The target is a ribosomal protein eL8/eL30/eS12/Gadd45 domain-containing protein from Bacillota.

Target sequence: MTHCARSLQPIMNSKLNSAIGFAMKAGKLVSGDFSVEKTVRARKAKLALIDSEASDNTKDKYRSMCENAGIALIEVEELGRWIGKPGRMIAAATDEQFTTMIKRASAQE

Starting antibody Fv, with heavy (H:) and light (L:) chains each numbered sequentially: VH: QITLKESGPTLVKPTQTLTLTCTFSGFSLETDDVAISWIRQPPGKALEWLASIMWEDAKMYNPSLKSRLTVTKDTSKNQVVLTMTNMDPVDTATYYCARLDNFILSYWGQGTLVTVSS VL: DIQMTQSPSSLSTSVGDRVTITCRASQDIGRDLAWYQQKPGKAPKLLIYDASTLQSGVASRFSGSGSGTDFTFTISSLQPEDVATYFCQQDDTIPNTFGQGTKLEIK

All structures and binding effects here are computed predictions that would need experiments to confirm them.

## Step 1: H:A58T

The likely effect of H:A58T is that binding gets weaker than in the starting design. H:Ala58, in CDR-H2, only grazes Gln97 and Met101 on a target helix. The threonine variant cannot be placed reliably on the target, so crowding by its branched side chain is only a guess. The mutation is dropped.

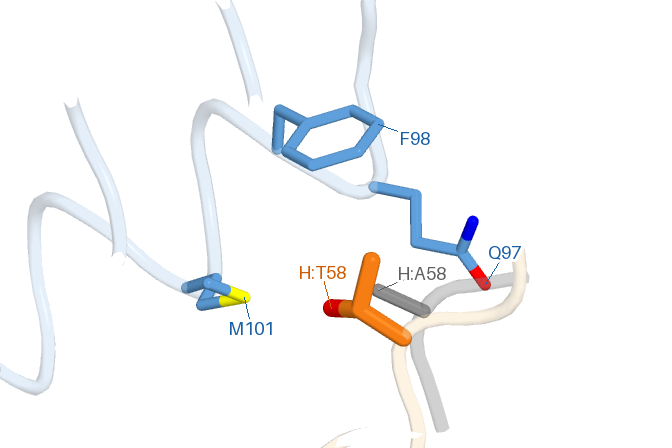
H:A58T, with the old side chain in gray, the new one in orange, and target Gln97, Phe98 and Met101 in blue. Each close-up shows one of several predicted models, with close polar atoms joined by dashes; the discussion ignores those that don't recur across predictions.

## Step 2: H:A58S + H:F103M + L:D92M

Our model estimates that H:A58S + H:F103M + L:D92M greatly diminishes binding. In the starting design, H:Phe103 of CDR-H3 lies against target Gly21, Phe22 and Lys25, while H:Ala58 and L:Asp92 of CDR-L3 make only glancing contact. No dependable complex emerges, and the loss cannot be assigned to any one mutation. The starting design stays.

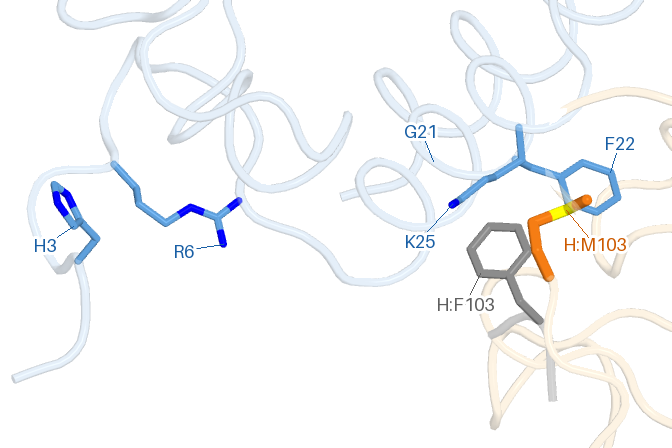
H:F103M with target His3, Arg6, Gly21, Phe22 and Lys25.

## Step 3: H:E56V

The H:E56V variant is expected to bind less tightly than the best design so far. H:Glu56 in CDR-H2 rests against target Met101 and forms a salt bridge with target Arg104. The variant's binding geometry is uncertain, but a short, uncharged valine cannot pair with arginine, which may explain the loss. Glutamate stays.

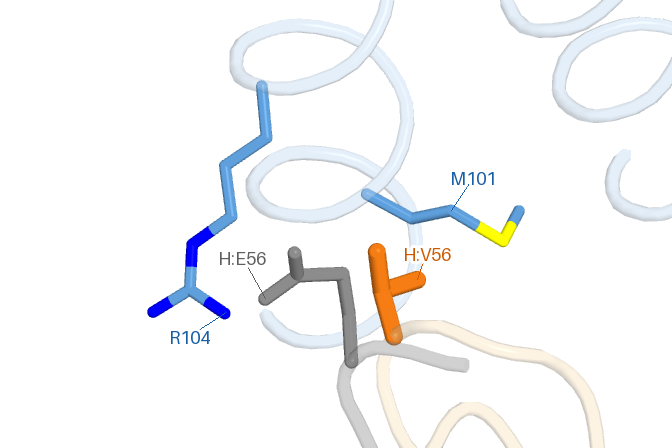
H:E56V with target Met101 and Arg104.

## Step 4: L:D32F

L:D32F is likely a major setback. L:Asp32 in CDR-L1 hydrogen-bonds to target His3 and forms a salt bridge with target Lys25. A bulky phenyl ring can supply neither interaction. That is a plausible cause, although the variant yields no trustworthy structure to check it against. Aspartate is retained.

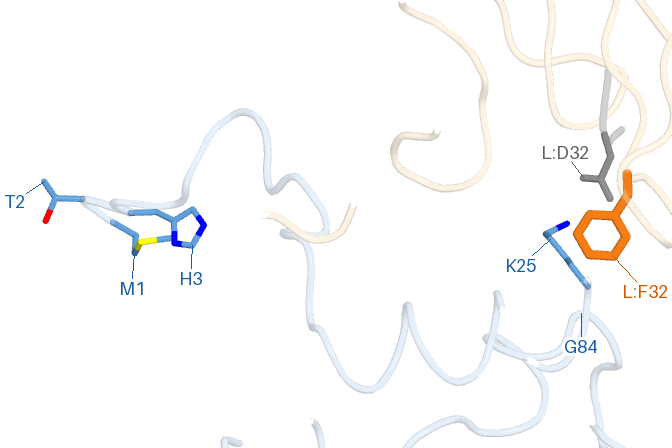
L:D32F with target Met1, Thr2, His3, Lys25 and Gly84.

## Step 5: L:R31G

Under the L:R31G variant, interaction with the target is predicted to be essentially unaffected. Neither arginine nor glycine makes a lasting target contact from this CDR-L1 position, which probably explains why it tolerates a drastic change when its neighbour L:Asp32 does not. The mutation is not carried forward.

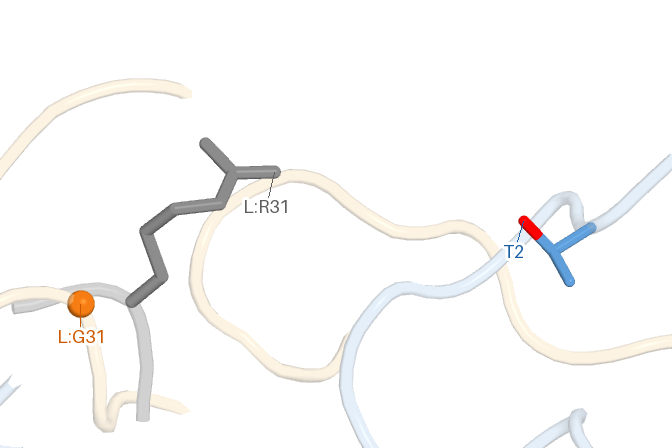
L:R31G with target Thr2.

## Step 6: L:I94Q

The predicted effect of L:I94Q is that binding gets neither stronger nor weaker. L:Ile94 in CDR-L3 touches target Ala26. Glutamine keeps that contact, leans on target Lys25 and forms a backbone-to-backbone hydrogen bond with it. These additions bring no clear benefit, perhaps because partly burying a polar amide has its own cost. The starting design stays.

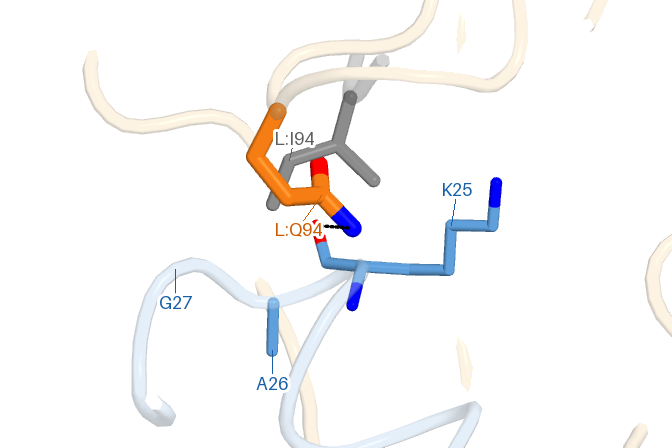
L:I94Q with target Lys25, Ala26 and Gly27.

## Step 7: L:Y49L

Our model estimates that L:Y49L leaves binding about the same. The framework residue L:Tyr49 only brushes target Arg6, so little seems to be lost when leucine makes no stable contact. Elsewhere, H:Asp33 settles against target Ser14 and H:Met60 loses touch with target Ala26. The mutation is not kept.

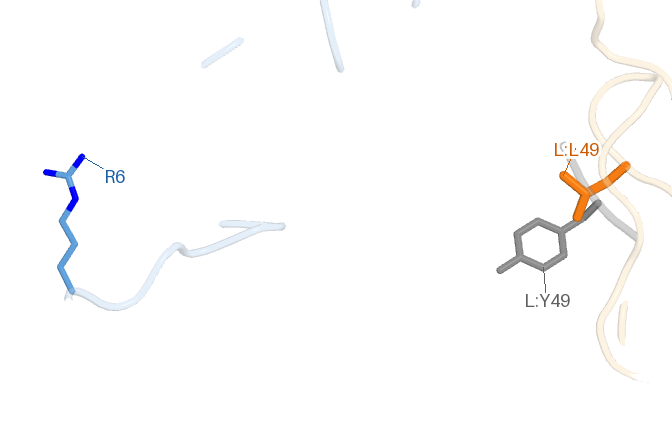
L:Y49L with target Arg6.

## Step 8: H:M54Y + H:A58L + H:K59N

The H:M54Y + H:A58L + H:K59N variant is expected to bind far less tightly than the best design so far. All three positions are in CDR-H2. H:Met54 nestles among target Phe22, Phe98 and Met101, H:Ala58 sits at the edge of that patch, and the H:Lys59 backbone hydrogen-bonds to target Gln97. Tyrosine and leucine may overfill the space, but without a reliable structure or separate mutations the cause remains open. The set is dropped.

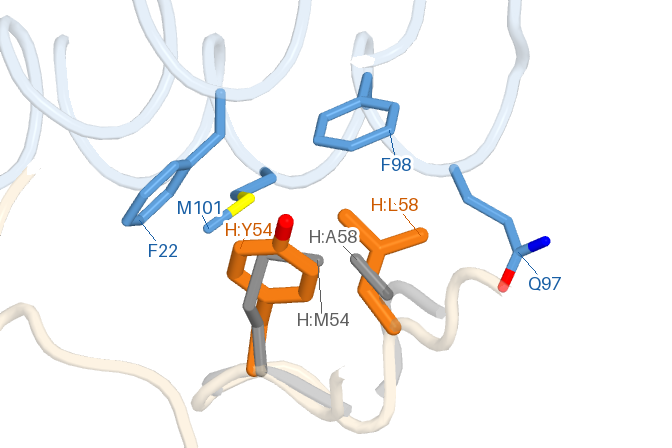
H:M54Y + H:A58L with target Phe22, Gln97, Phe98 and Met101.

## Step 9: H:D33E + H:F103M + L:I94A

H:D33E + H:F103M + L:I94A is likely a wash. In CDR-H1, H:Glu33 keeps the hydrogen bond to target Ser14 and still touches target Lys15, but lacks the salt bridge. H:Met103 holds target Phe22 and Lys25 while giving up Gly21. L:Ala94 trades contact with target Ala26 for a backbone hydrogen bond to Lys25, and H:Lys59 loses its bond to target Gln97.

Methionine is tolerated at H:103 in this company, which suggests that it does not by itself explain step 2. The starting design stays.

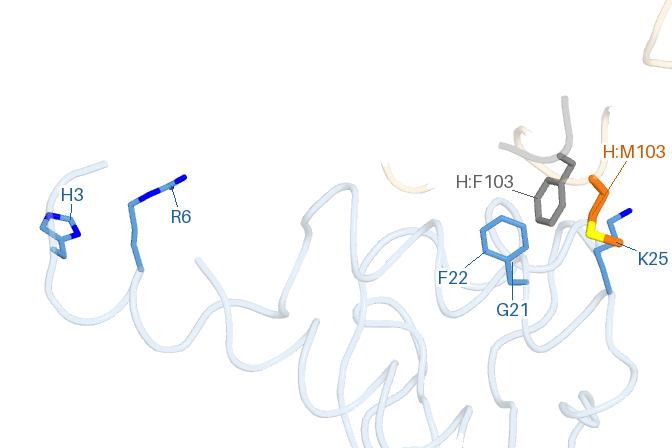
H:F103M with target His3, Arg6, Gly21, Phe22 and Lys25.

## Step 10: H:A35P

Under the H:A35P variant, interaction with the target is predicted to be strongly favoured. H:Ala35 in CDR-H1 scarcely reaches target Phe22, whereas proline packs against it. H:Phe103 also gains contact with target Ser18, although H:Asp33 no longer rests on target Lys15 and H:Lys59 loses its bond to target Gln97.

Proline's compact, nonpolar ring suits an aromatic partner. It probably fills a gap beside Phe22 and may also stiffen the binder's backbone. This becomes the best design so far.

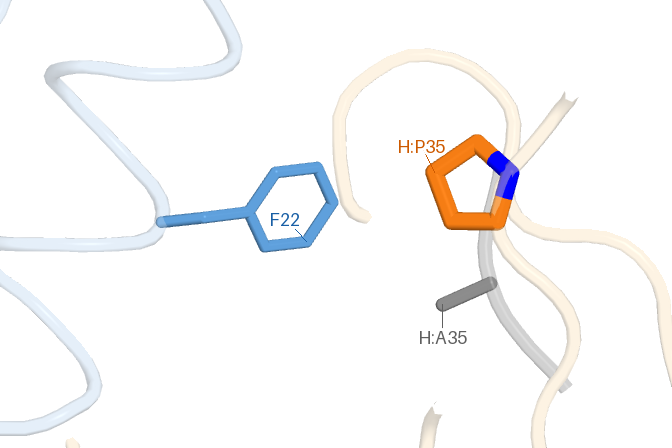
H:A35P with target Phe22.

## Step 11: L:I94F

The expected effect of L:I94F is that binding gets stronger. In the H:Pro35 background, L:Ile94 already touches target Ala26 and shares a backbone hydrogen bond with target Lys25. Phenylalanine keeps both and adds packing against Lys25 and Phe22. The bond from H:Lys59 to target Gln97 returns, and H:Met60 replaces H:Ala58 against target Phe98.

Neither glutamine nor alanine reaches Phe22 from this position in the earlier steps, so the aromatic contact is a plausible source of the gain. L:I94F is carried forward with H:A35P.

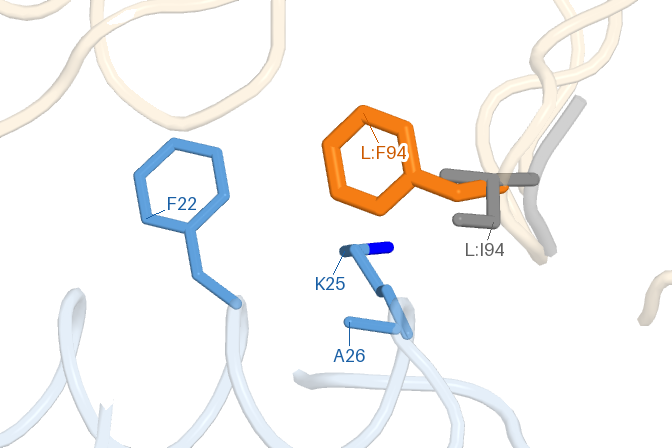
L:I94F with target Phe22, Lys25 and Ala26.

## Step 12: H:F103A

Our model estimates that H:F103A sharply diminishes binding. H:Phe103 covers Ser18, Gly21, Phe22 and Lys25 along one face of a target helix, where glycine leaves room for a broad ring. Alanine reaches only Phe22, and the salt bridge from L:Asp32 to Lys25 disappears too. The large side chain may therefore both cover the helix and help position the lysine. Phenylalanine stays.

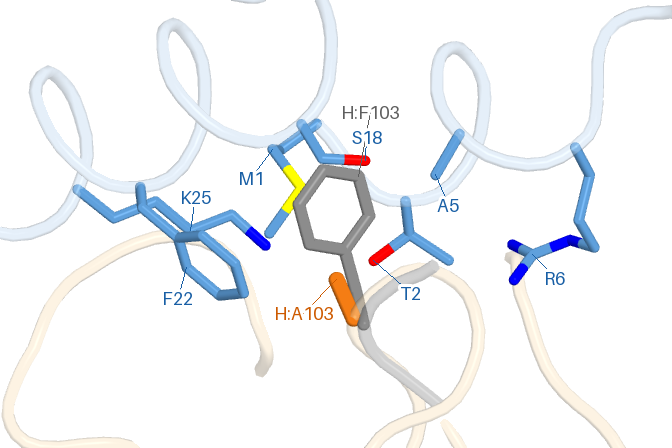
H:F103A with target residues including Arg6, Ser18, Phe22 and Lys25.

## Step 13: H:F103L + L:D28I + L:D50E

The H:F103L + L:D28I + L:D50E variant is predicted to bind less tightly than the best design so far. H:Leu103 touches the same target residues as phenylalanine. Positions L:28 in CDR-L1 and L:50 in CDR-L2 make no persistent contact before or after, as the starting salt bridge from L:Asp50 to target Arg6 is already absent. The binder shifts on the target, and H:Asn102 gains a hydrogen bond to target Ser14. These contacts do not explain the loss, and the set is dropped.

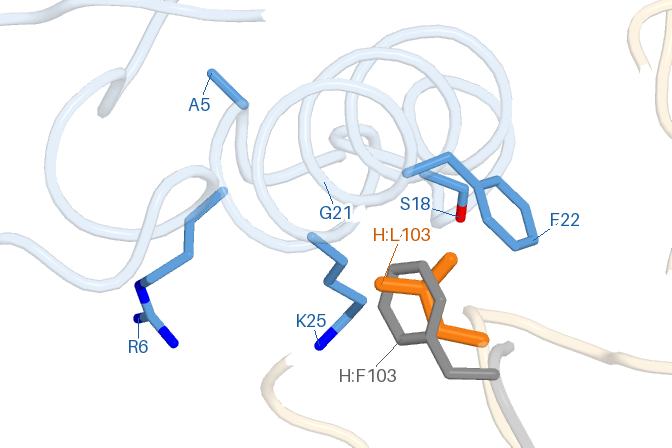
H:F103L with target residues including Ser18, Gly21, Phe22 and Lys25.

## Step 14: H:W55T

H:W55T is likely a setback. H:Trp55 in CDR-H2 spans two target helices, touching Lys15, Ser18 and Phe22 on one and Met101 on the other. Threonine merely skims Met101 and appears too small to replace the broad indole ring. Tryptophan is retained.

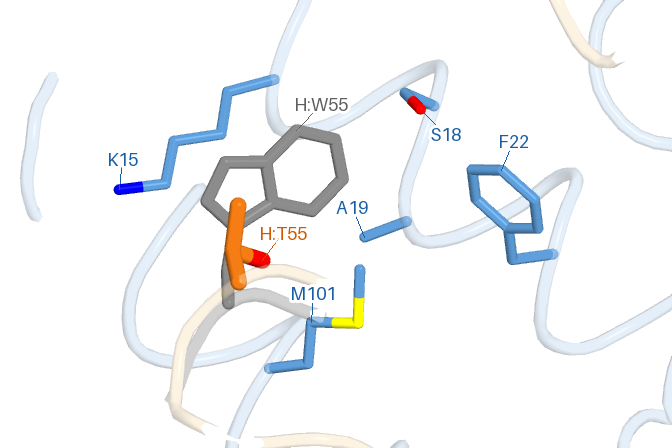
H:W55T with target Lys15, Ser18, Ala19, Phe22 and Met101.

## Step 15: H:D101I

Under the H:D101I variant, computed interaction with the target is largely unaffected. The binder's placement shifts, but neither aspartate nor isoleucine holds a consistent target contact from this CDR-H3 position. The added hydrophobic surface apparently finds no partner here, and the best design so far is unchanged.

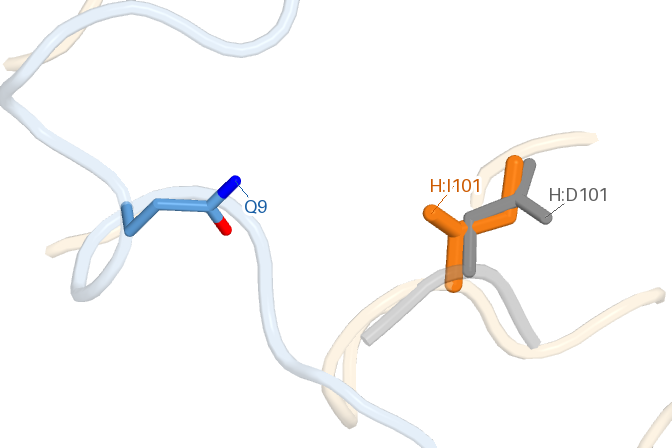
H:D101I with target Gln9.

## Step 16: H:D101I + L:D50G + L:T93R

The predicted effect of H:D101I + L:D50G + L:T93R is that binding gets stronger. Unlike the aspartate it replaces, H:Ile101 now meets Met12 in a target loop, a good hydrophobic match. Its neighbour H:Asn102 gains hydrogen bonds to the backbone of target Ile11 and Asn13. In CDR-L3, the long L:Arg93 lies against target Lys25, which threonine hardly reaches. Position L:50 still has no regular contact, while H:Ala58 closes onto target Met101.

Since H:D101I alone is neutral, the gain seems to need one or both light-chain mutations, but their contributions cannot be separated. All three are carried forward.

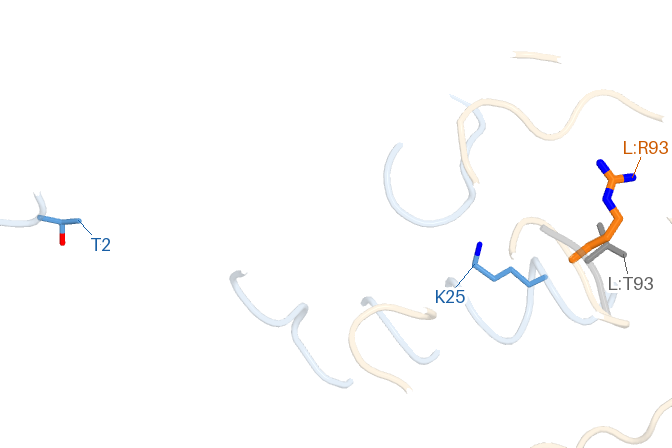
L:T93R with target Thr2 and Lys25.

## Step 17: H:W55V + H:M60V + L:D91W

Our model estimates that H:W55V + H:M60V + L:D91W greatly diminishes binding. In CDR-H2, H:Val55 keeps target Met101 but loses Lys15, Ser18 and Phe22, and H:Val60 keeps target Phe98 but loses Ala26. L:Trp91 in CDR-L3 preserves the backbone hydrogen bond to target Lys25, while H:Asn102 lets go of target Ile11 and Asn13.

Both valines seem too short to bridge the helices, in line with step 14, though the bulky new tryptophan could also contribute. The set is dropped.

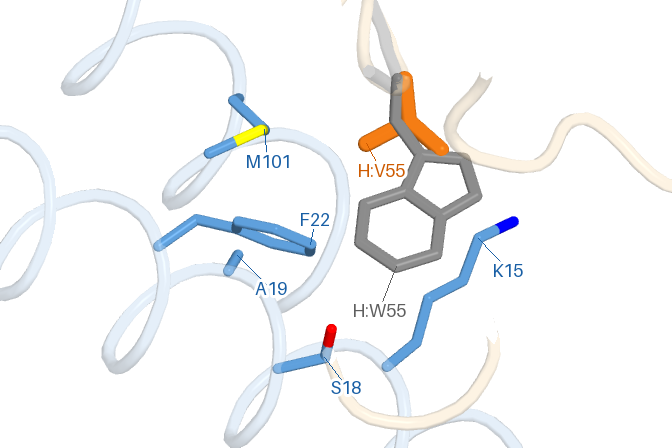
H:W55V with target Lys15, Ser18, Ala19, Phe22 and Met101.

## Final design

The best design overall carries H:A35P + H:D101I + L:D50G + L:T93R + L:I94F. It is predicted to bind far better than the starting design, and its interface is modelled with confidence.

Final sequence: VH: QITLKESGPTLVKPTQTLTLTCTFSGFSLETDDVPISWIRQPPGKALEWLASIMWEDAKMYNPSLKSRLTVTKDTSKNQVVLTMTNMDPVDTATYYCARLINFILSYWGQGTLVTVSS VL: DIQMTQSPSSLSTSVGDRVTITCRASQDIGRDLAWYQQKPGKAPKLLIYGASTLQSGVASRFSGSGSGTDFTFTISSLQPEDVATYFCQQDDRFPNTFGQGTKLEIK

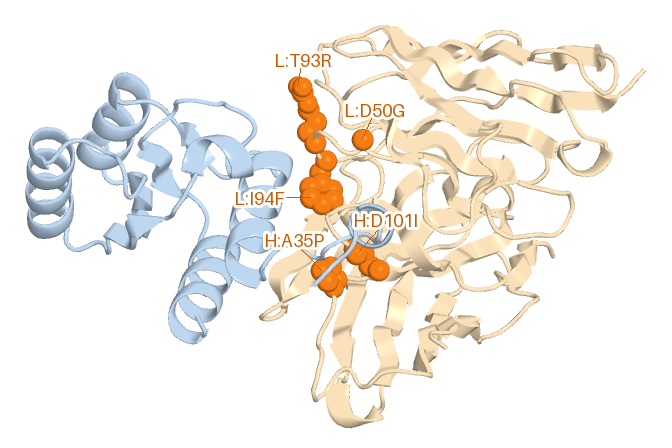
The whole final complex, with the target in pale blue, the binder in pale orange and the side chains that differ from the start as orange spheres.

## What this target wants from a binder

The predictions favour nonpolar packing around target Phe22 and the adjoining Phe98 and Met101. H:Pro35 and L:Phe94 each improve predicted binding as they reach Phe22, joining H:Met54, H:Trp55, H:Leu100 and H:Phe103. A broad aromatic ring is preferred at H:55, which spans both helices, as H:Met54 and H:Met60 also do. H:103 calls for a large hydrophobic side chain, with phenylalanine the best supported and methionine tolerated in one combination.

Around this core, the favoured designs keep an acidic L:Asp32 paired with target Lys25 and H:Glu56 beside target Arg104, although that second pair shows packing without a salt bridge in the final model. Backbone hydrogen bonds link L:91 and L:94 to Lys25, and H:59 to target Gln97. The target loop from Ile11 to Asn13 accepts a hydrophobic H:Ile101 and a hydrogen-bonding H:Asn102, an arrangement seen together with L:Gly50 and L:Arg93.

The predictions argue against small side chains at H:55 or H:103 and against hydrophobic replacements for L:Asp32 or H:Glu56. Alanine is the safest choice at H:58, since every variant that enlarges it fares worse, though only threonine is tested alone. Single changes at positions with little target contact, such as L:31 and L:49, are expected to offer little.